Scientist: A binder has to pay for stripping water from a protein surface, and this site mixes oily helical side chains with charged groups and loop backbone. What chemistry suits it? The target is the RNase III domain of Arabidopsis thaliana NUCLEAR FUSION DEFECTIVE 2: LAKLQTQIGYKFNNINLLRRAMTHASFSQENNKALSIFGTHIIETAVSLQFLAKDIDISSKALGRLISEVSNVESSCALDGDRLGLGKIIRVSTKTDASNSAILCTGFRAIFGAIAIDAG

The starting nanobody, numbered sequentially rather than by an antibody scheme, is: AVQLQASGGGFVQPGGSLRLSCAASGFLFVFYTIGWFRQAPGKEREFVSYIGGDGKTTYYEDSVKGRFTISRDNSKNTVYLQMNSLRAEDTATYYCAAPFPFRDPRNEEEYDYWGQGTQVTVSS

In silico complex, binder last:
Amino acid sequence: LAKLQTQIGYKFNNINLLRRAMTHASFSQENNKALSIFGTHIIETAVSLQFLAKDIDISSKALGRLISEVSNVESSCALDGDRLGLGKIIRVSTKTDASNSAILCTGFRAIFGAIAIDAG
Amino acid sequence: AVQLQASGGGFVQPGGSLRLSCAASGFLFVFYTIGWFRQAPGKEREFVSYIGGDGKTTYYEDSVKGRFTISRDNSKNTVYLQMNSLRAEDTATYYCAAPFPFRDPRNEEEYDYWGQGTQVTVSS
């Protein structure tokens, strides 16, 4: 986890938050699903602020499309997780492939959630 | 999701010091690594330094290592570049920028958010 903290540019006060973010539901009941949901909201909020700061009168349709394109494209999110090497870090059951796109994406989103909680 | 504004440039003699500021606005500043780049007239833009969101993960291009210090104050949403022992070759327009979170901060192509530059001139 130390190497991952360097890659993401954030050192956790409570490292257990990062460990939880890197724990898939196949491995433990105490896993990253809730953190991933929260992390998705964090990403979508950041995207919304970016576009509204540029154009407060942006249409709801245009904003909704931009949010969907940026924050939740499985191939993009999974690629970001792969760039971080999360396939070697996320704890999964022996029957589960940690390189799976959905698992990589869930872990990537959960990091945002964990940082938001840790940074307060 | 971040807007950036660089300031603090000026004229200085060789051996002098300047401190550049990069003021940020936007939600979730802590998620963003902030990088400094510079571009001299007629040259390609080059990487100078970056600082991670926690203010502790730093990196410097070799030509500025030991002379420049990057820091950040997340309570003020600001990154600083303290430039000491300035040389004529440090003359450039300096830009602060941010990549999308968790992208490789050494790769200029990953930087999606750029501020306007501030001019630094080192001359006798």
């Amino acid at each position: 986890l130390a190497k991952l903290q360097t890659q993401i540019g954030y050192k956790f006060n409570n490292i257990n938050l990062l460990r939880r973010a890197m724990t898939h539901a196949s491995f433990s009941q105490e896993n990253n699903k809730a953190l991933s949901i929260f992390g998705t909201h964090i990403i979508e909020t950041a995207v919304s602020l970016q576009f509204l700061a540029k154009d407060i009168d942006i249409s709801s349709k245009a904003l909704g499309r931009l949010i969907s394109e940026v924050s939740n494209v499985e191939s993009s999110c999974a690629l970001d997780g792969d760039r971080l090497g999360l396939g070697k870090i996320i704890r999964v059951s022996t029957k589960t492939d940690a390189s799976n796109s959905a698992i990589l994406c869930t872990g990537f989103r959960a990091i945002f959630g964990a940082i938001a909680i840790d940074a307060g | 999701a971040v807007q950036l504004q660089a300031s603090g440039g000026g004229f200085v003699q060789p051996g002098g010091s300047l401190r550049l500021s990069c003021a940020a606005s936007g939600f979730l500043f802590v998620f963003y690594t902030i990088g400094w780049f510079r571009q001299a007239p007629g040259k390609e833009r080059e990487f100078v330094s970056y600082i991670g969101g926690d203010g502790k993960t730093t990196y410097y291009e070799d030509s500025v290592k030991g002379r420049f210090t990057i820091s950040r104050d997340n309570s003020k949403n600001t990154v600083y570049l303290q430039m000491n022992s300035l040389r004529a070759e440090d003359t450039a327009t300096y830009y602060c920028a941010a990549p999308f979170p968790f992208r490789d901060p050494r790769n200029e192509e990953e930087y999606d958010y750029w501020g306007q530059g501030t001019q630094v001139t080192v001359s006798s």

Colleague: Each verdict rests on a predicted interface, so structures and outcomes alike are computed, not measured.

Scientist: The first trial changes binder Phe27 to His in CDR1 and Arg103 to Asn in CDR3. What happens?

Colleague: The starting design has no reliable placement, so neither has contacts to describe. The pair is predicted to be neutral, leaving the binder unplaced, and the start remains the working design.

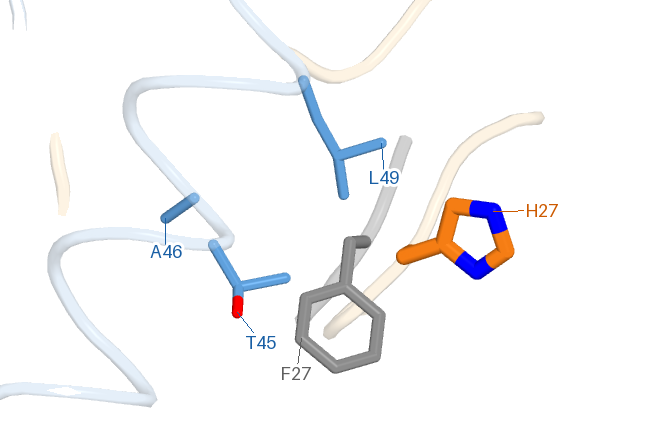
Binder Phe27 to His near target Thr45, Ala46 and Leu49, with the old side chain gray, the new orange and the target blue. Only one of the repeated predictions is pictured each time, with dashes for its possible hydrogen bonds; the description keeps to bonds found in a majority of the models.

Scientist: And binder Thr33 to Ile, in CDR1?

Colleague: The prediction is neutral. No dependable pose emerges, and the mutation is dropped.

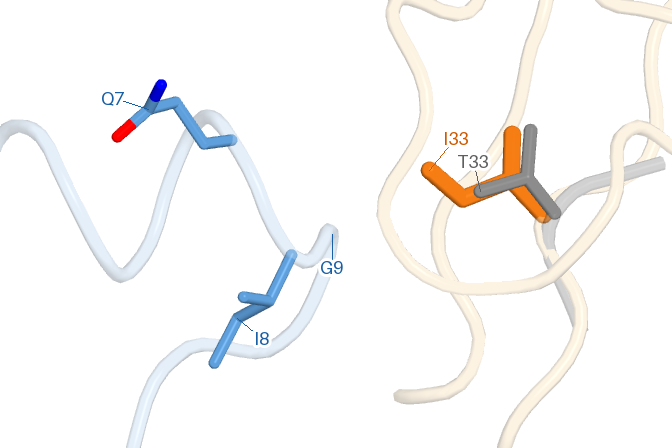
Binder Thr33 to Ile, with target Gln7, Ile8 and Gly9.

Scientist: What about binder Leu28 to Val in CDR1, with Arg103 to His?

Colleague: That is also predicted to be neutral and is set aside, with no trustworthy contacts to interpret.

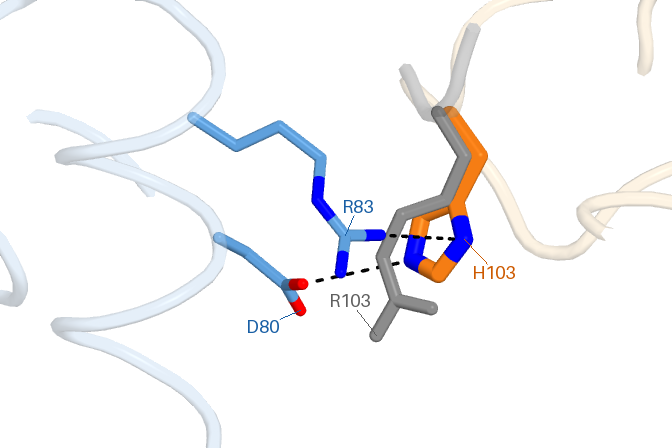
Binder Arg103 to His, with target Asp80 and Arg83.

Scientist: Suppose CDR3 takes Pro101 to Phe and Arg106 to Leu.

Colleague: The pair is predicted to be beneficial and enters the working design. The binder now settles with Phe101 against target Phe112, while Leu106 finds no lasting partner. Aromatic packing is a plausible reason, though this trial cannot divide the credit.

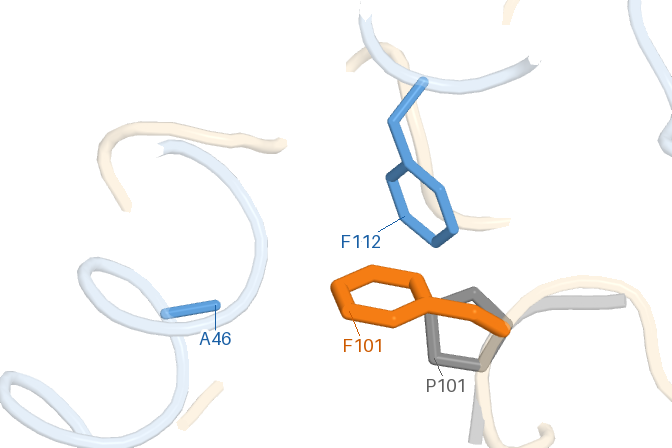
Binder Pro101 to Phe, with target Ala46 and Phe112.

Scientist: Next come binder Thr33 to Ile and, in CDR3, Phe100 to Trp.

Colleague: The threonine grazes target Ile8 and Gly9, and the phenylalanine grazes target Asp80. Together the mutations are predicted to be beneficial, and both are kept. Ile33 rests on target Gly9 and Trp100 on target Val70, so either could be adding useful packing.

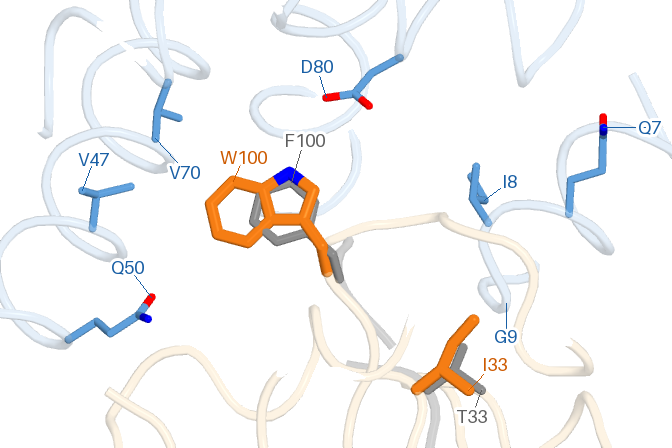
Binder Phe100 to Trp and Thr33 to Ile, with target residues including Gly9, Val70 and Asp80.

Scientist: How do binder Phe27 to Ile and Leu28 to Ile fare?

Colleague: Phe27 lies against target Thr45 and Leu49, and Leu28 against target Ala46. The predicted effect is neutral, so neither is kept. Ile27 only brushes target Leu49 and Gln50, but Ile28 covers target Thr45 and Ala46. Binder Ala1 gains a backbone hydrogen bond to target Ala53, while binder Thr57 leaves target Thr6. The gains and losses may cancel.

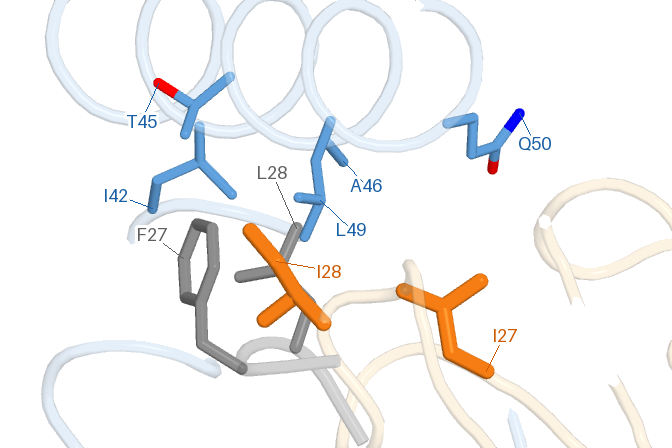
Binder Phe27 to Ile and Leu28 to Ile, with target residues including Thr45, Ala46 and Leu49.

Scientist: What of binder Phe101 to Leu?

Colleague: The ring sits on target Ala46 and Phe112. Replacing it is predicted to be strongly deleterious, and the binder loses its defined pose. Leucine is hydrophobic too, so the ring's size or flat face probably matters.

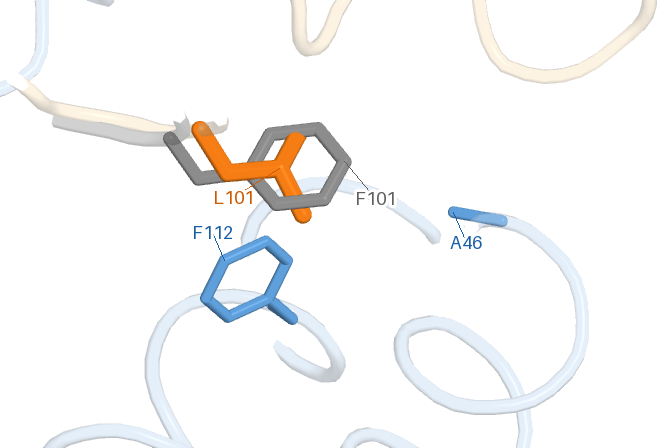
Binder Phe101 to Leu, with target Ala46 and Phe112.

Scientist: And its CDR3 neighbor, Phe102 to Leu?

Colleague: Phe102 nestles among target Ile8, Leu84, Phe108, Ile111, Phe112 and Ile115. The prediction is strongly deleterious, with no reliable placement. Leucine likely underfills this hydrophobic pocket, and both phenylalanines stay.

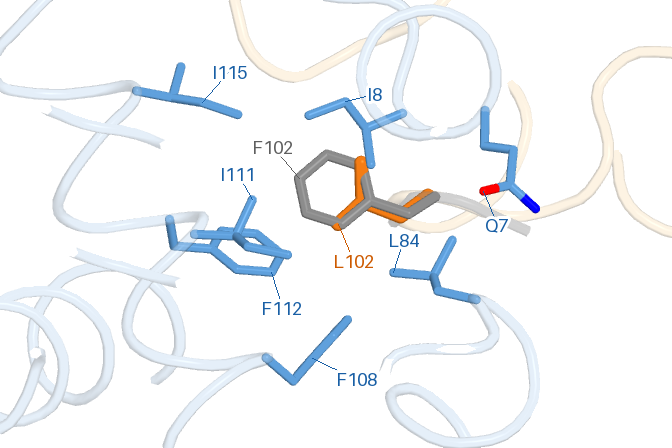
Binder Phe102 to Leu, with target residues including Leu84, Phe108 and Phe112.

Scientist: Consider binder Phe31 to Asp in CDR1, with Gly53 to Gln in CDR2.

Colleague: Phe31 contacts target Ile42, Phe112, Ile115 and Ala116, while Gly53 shares a backbone hydrogen bond with target Gly9. Predicted to be severely deleterious, the pair leaves the pose uncertain and is rejected. Burying a charge could be costly, or glutamine could crowd the backbone pairing.

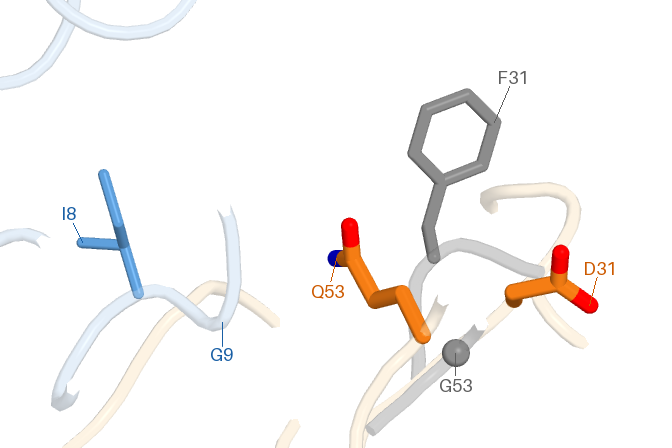
Binder Phe31 to Asp and Gly53 to Gln, with the old binder overlaid on the new pose beside target Ile8 and Gly9.

Scientist: What does reverting binder Ile33 to Thr do?

Colleague: The isoleucine leans on target Gly9. The reversion is predicted to be beneficial and is kept. Thr33 has no steady contact, but binder Trp100 now also reaches target Val47, perhaps through a small shift in seating. This isolates tryptophan as the helpful half of the earlier pair.

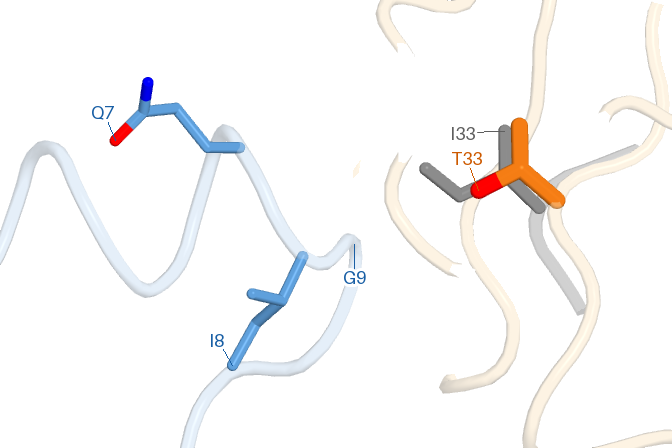
Binder Ile33 to Thr, with target Gln7, Ile8 and Gly9.

Scientist: Then binder Leu28 to Pro, with Pro105 to Ser in CDR3?

Colleague: Leu28 spans target Thr45, Ala46 and Leu49, whereas Pro105 has no consistent partner. The combination is predicted to be strongly deleterious and is discarded, as no clear pose remains. Lost leucine packing or a changed shape in either loop could be responsible.

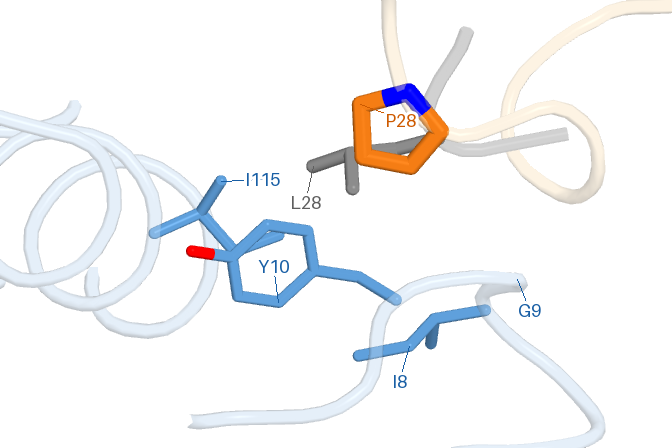
Binder Leu28 to Pro, with the old binder overlaid on the new pose beside target Ile8, Gly9, Tyr10 and Ile115.

Scientist: How about binder Trp100 to Tyr?

Colleague: Tryptophan covers target Val47 and Val70. The swap is predicted to be neutral, so Trp100 stays. Tyrosine only skims target Val70 and Asp80, and binder Thr57 leaves target Gly9. Binder Phe27 gains packing on target Thr45 and Leu49, which may compensate.

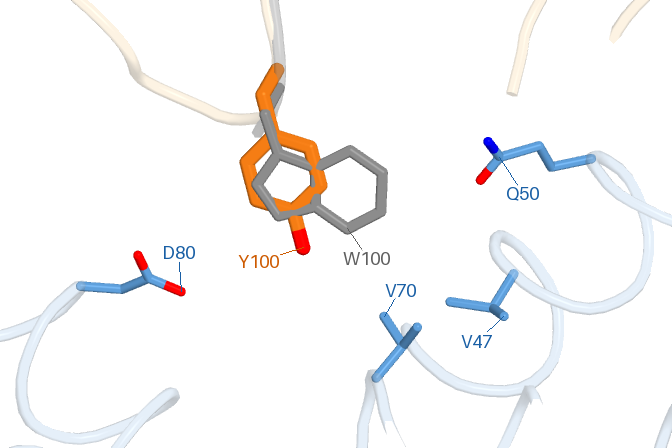
Binder Trp100 to Tyr, with target Val47, Gln50, Val70 and Asp80.

Scientist: And Glu110 to Tyr, in CDR3?

Colleague: The glutamate has no stable contact. The mutation comes out neutral in the prediction and is not kept. Tyrosine just reaches target Arg83, binder Phe27 gains packing, and binder Asp112 hydrogen-bonds to target Gln50. Binder Thr57 and Arg103 lose packing, suggesting an even trade.

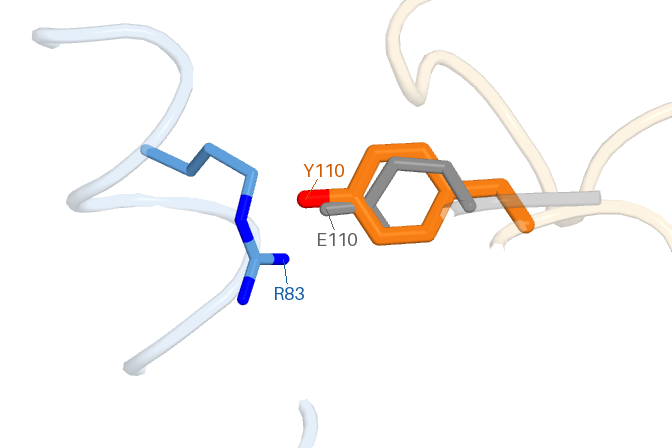
Binder Glu110 to Tyr, with target Arg83.

Scientist: What follows from binder Thr33 to Ile with Pro105 to Gly?

Colleague: Neither old residue holds a steady contact. The pair is predicted to be strongly deleterious, leaves no convincing pose, and is dropped. An earlier working design with Ile33 differed only in retaining Pro105 and stayed in place. That implicates glycine, which may loosen a loop that proline braces.

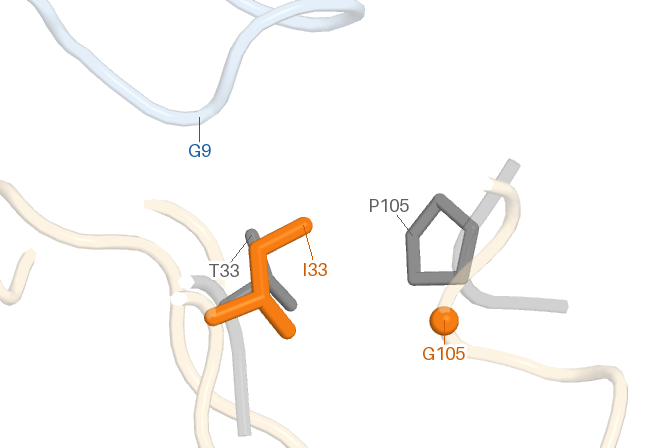
Binder Thr33 to Ile and Pro105 to Gly, with target Gly9.

Scientist: Take binder Tyr32 to Ser in CDR1, with Arg103 to Tyr.

Colleague: Tyr32 hydrogen-bonds to target Gln50. Arg103 forms a salt bridge with target Asp80 and lies against target Arg83 despite their like charges. A large deleterious effect is predicted, with the placement lost, so both originals stay. Losing either polar interaction might explain it.

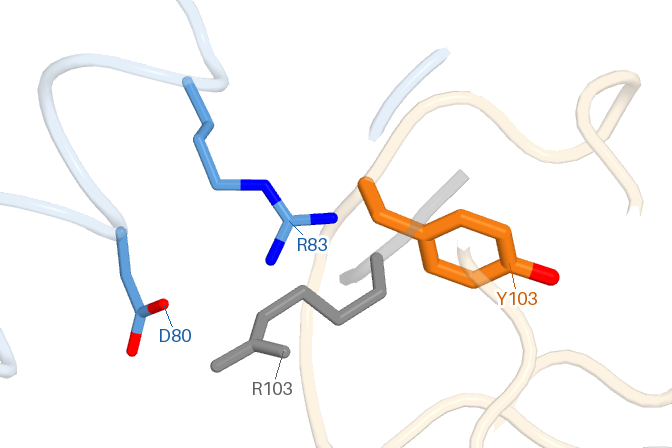
Binder Arg103 to Tyr, with target Asp80 and Arg83.

Scientist: What does binder Phe101 to Leu do now that Thr33 is restored?

Colleague: The ring still meets target Ala46 and Phe112. Leucine is again predicted to be strongly deleterious and is rejected. The pose is lost in both backgrounds, supporting a need for the ring.

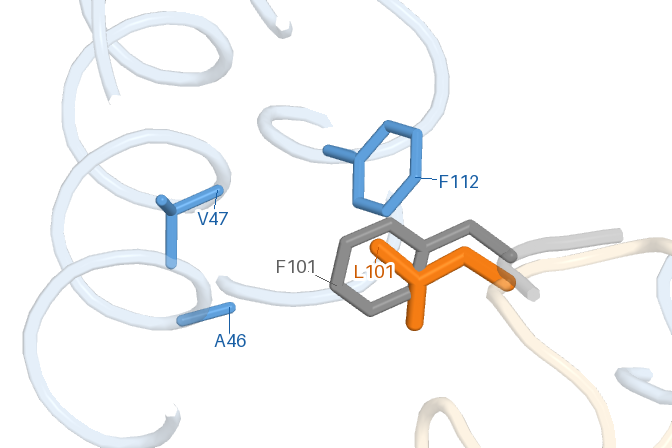
Binder Phe101 to Leu, with target Ala46, Val47 and Phe112.

Scientist: And Ile34 to Met, in CDR1?

Colleague: Ile34 makes no sustained target contact. The mutation is predicted to be beneficial and joins the working design. Methionine makes none either, so the contacts do not explain the gain.

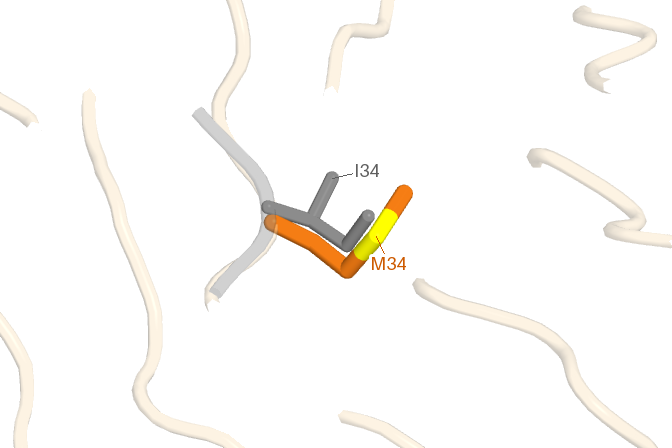
Binder Ile34 to Met, with no target residue near enough to draw.

Scientist: Which design is best overall?

Colleague: It carries Ile34 to Met, Phe100 to Trp, Pro101 to Phe and Arg106 to Leu. It is predicted to be far better than the start, with moderate confidence in its interface: AVQLQASGGGFVQPGGSLRLSCAASGFLFVFYTMGWFRQAPGKEREFVSYIGGDGKTTYYEDSVKGRFTISRDNSKNTVYLQMNSLRAEDTATYYCAAPWFFRDPLNEEEYDYWGQGTQVTVSS

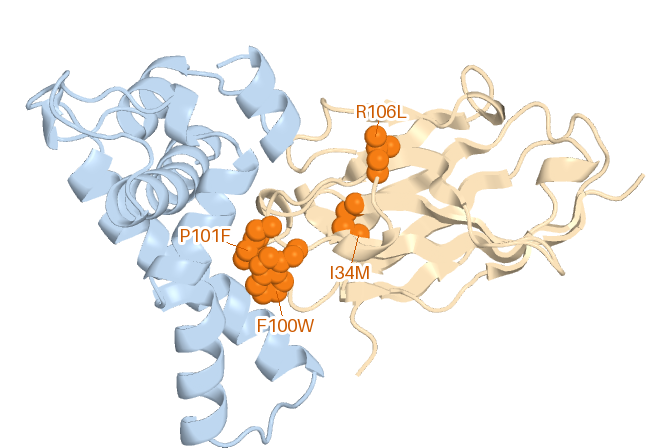
The final complex, with the target pale blue, the binder pale orange and side chains that differ from the start as orange spheres.

Scientist: So what does this target want from a binder?

Colleague: The predictions favor an aromatic core, with binder Phe31, Phe101 and Phe102 gathered around target Phe112. Beside it, binder Trp100 covers target Val47 and Val70, though tyrosine does about as well, and an aliphatic side chain at binder position 28 meets target Thr45 and Ala46.

Around that core, the modelled interface pairs the backbones of binder Gly53 and Asp54 with target Gly9, and binder Arg103 with target Asp80. Binder Gln3 and Gly26 hydrogen-bond to target Gln50. Binder Thr33, Met34 and Pro105 are favored even without steady contacts.

The predictions argue against leucine at binder position 101 or 102 and glycine at 105. Less certainly, because the mutations came in pairs, they discourage charge at 31, bulk at 53, proline at 28, and removing Tyr32 or Arg103.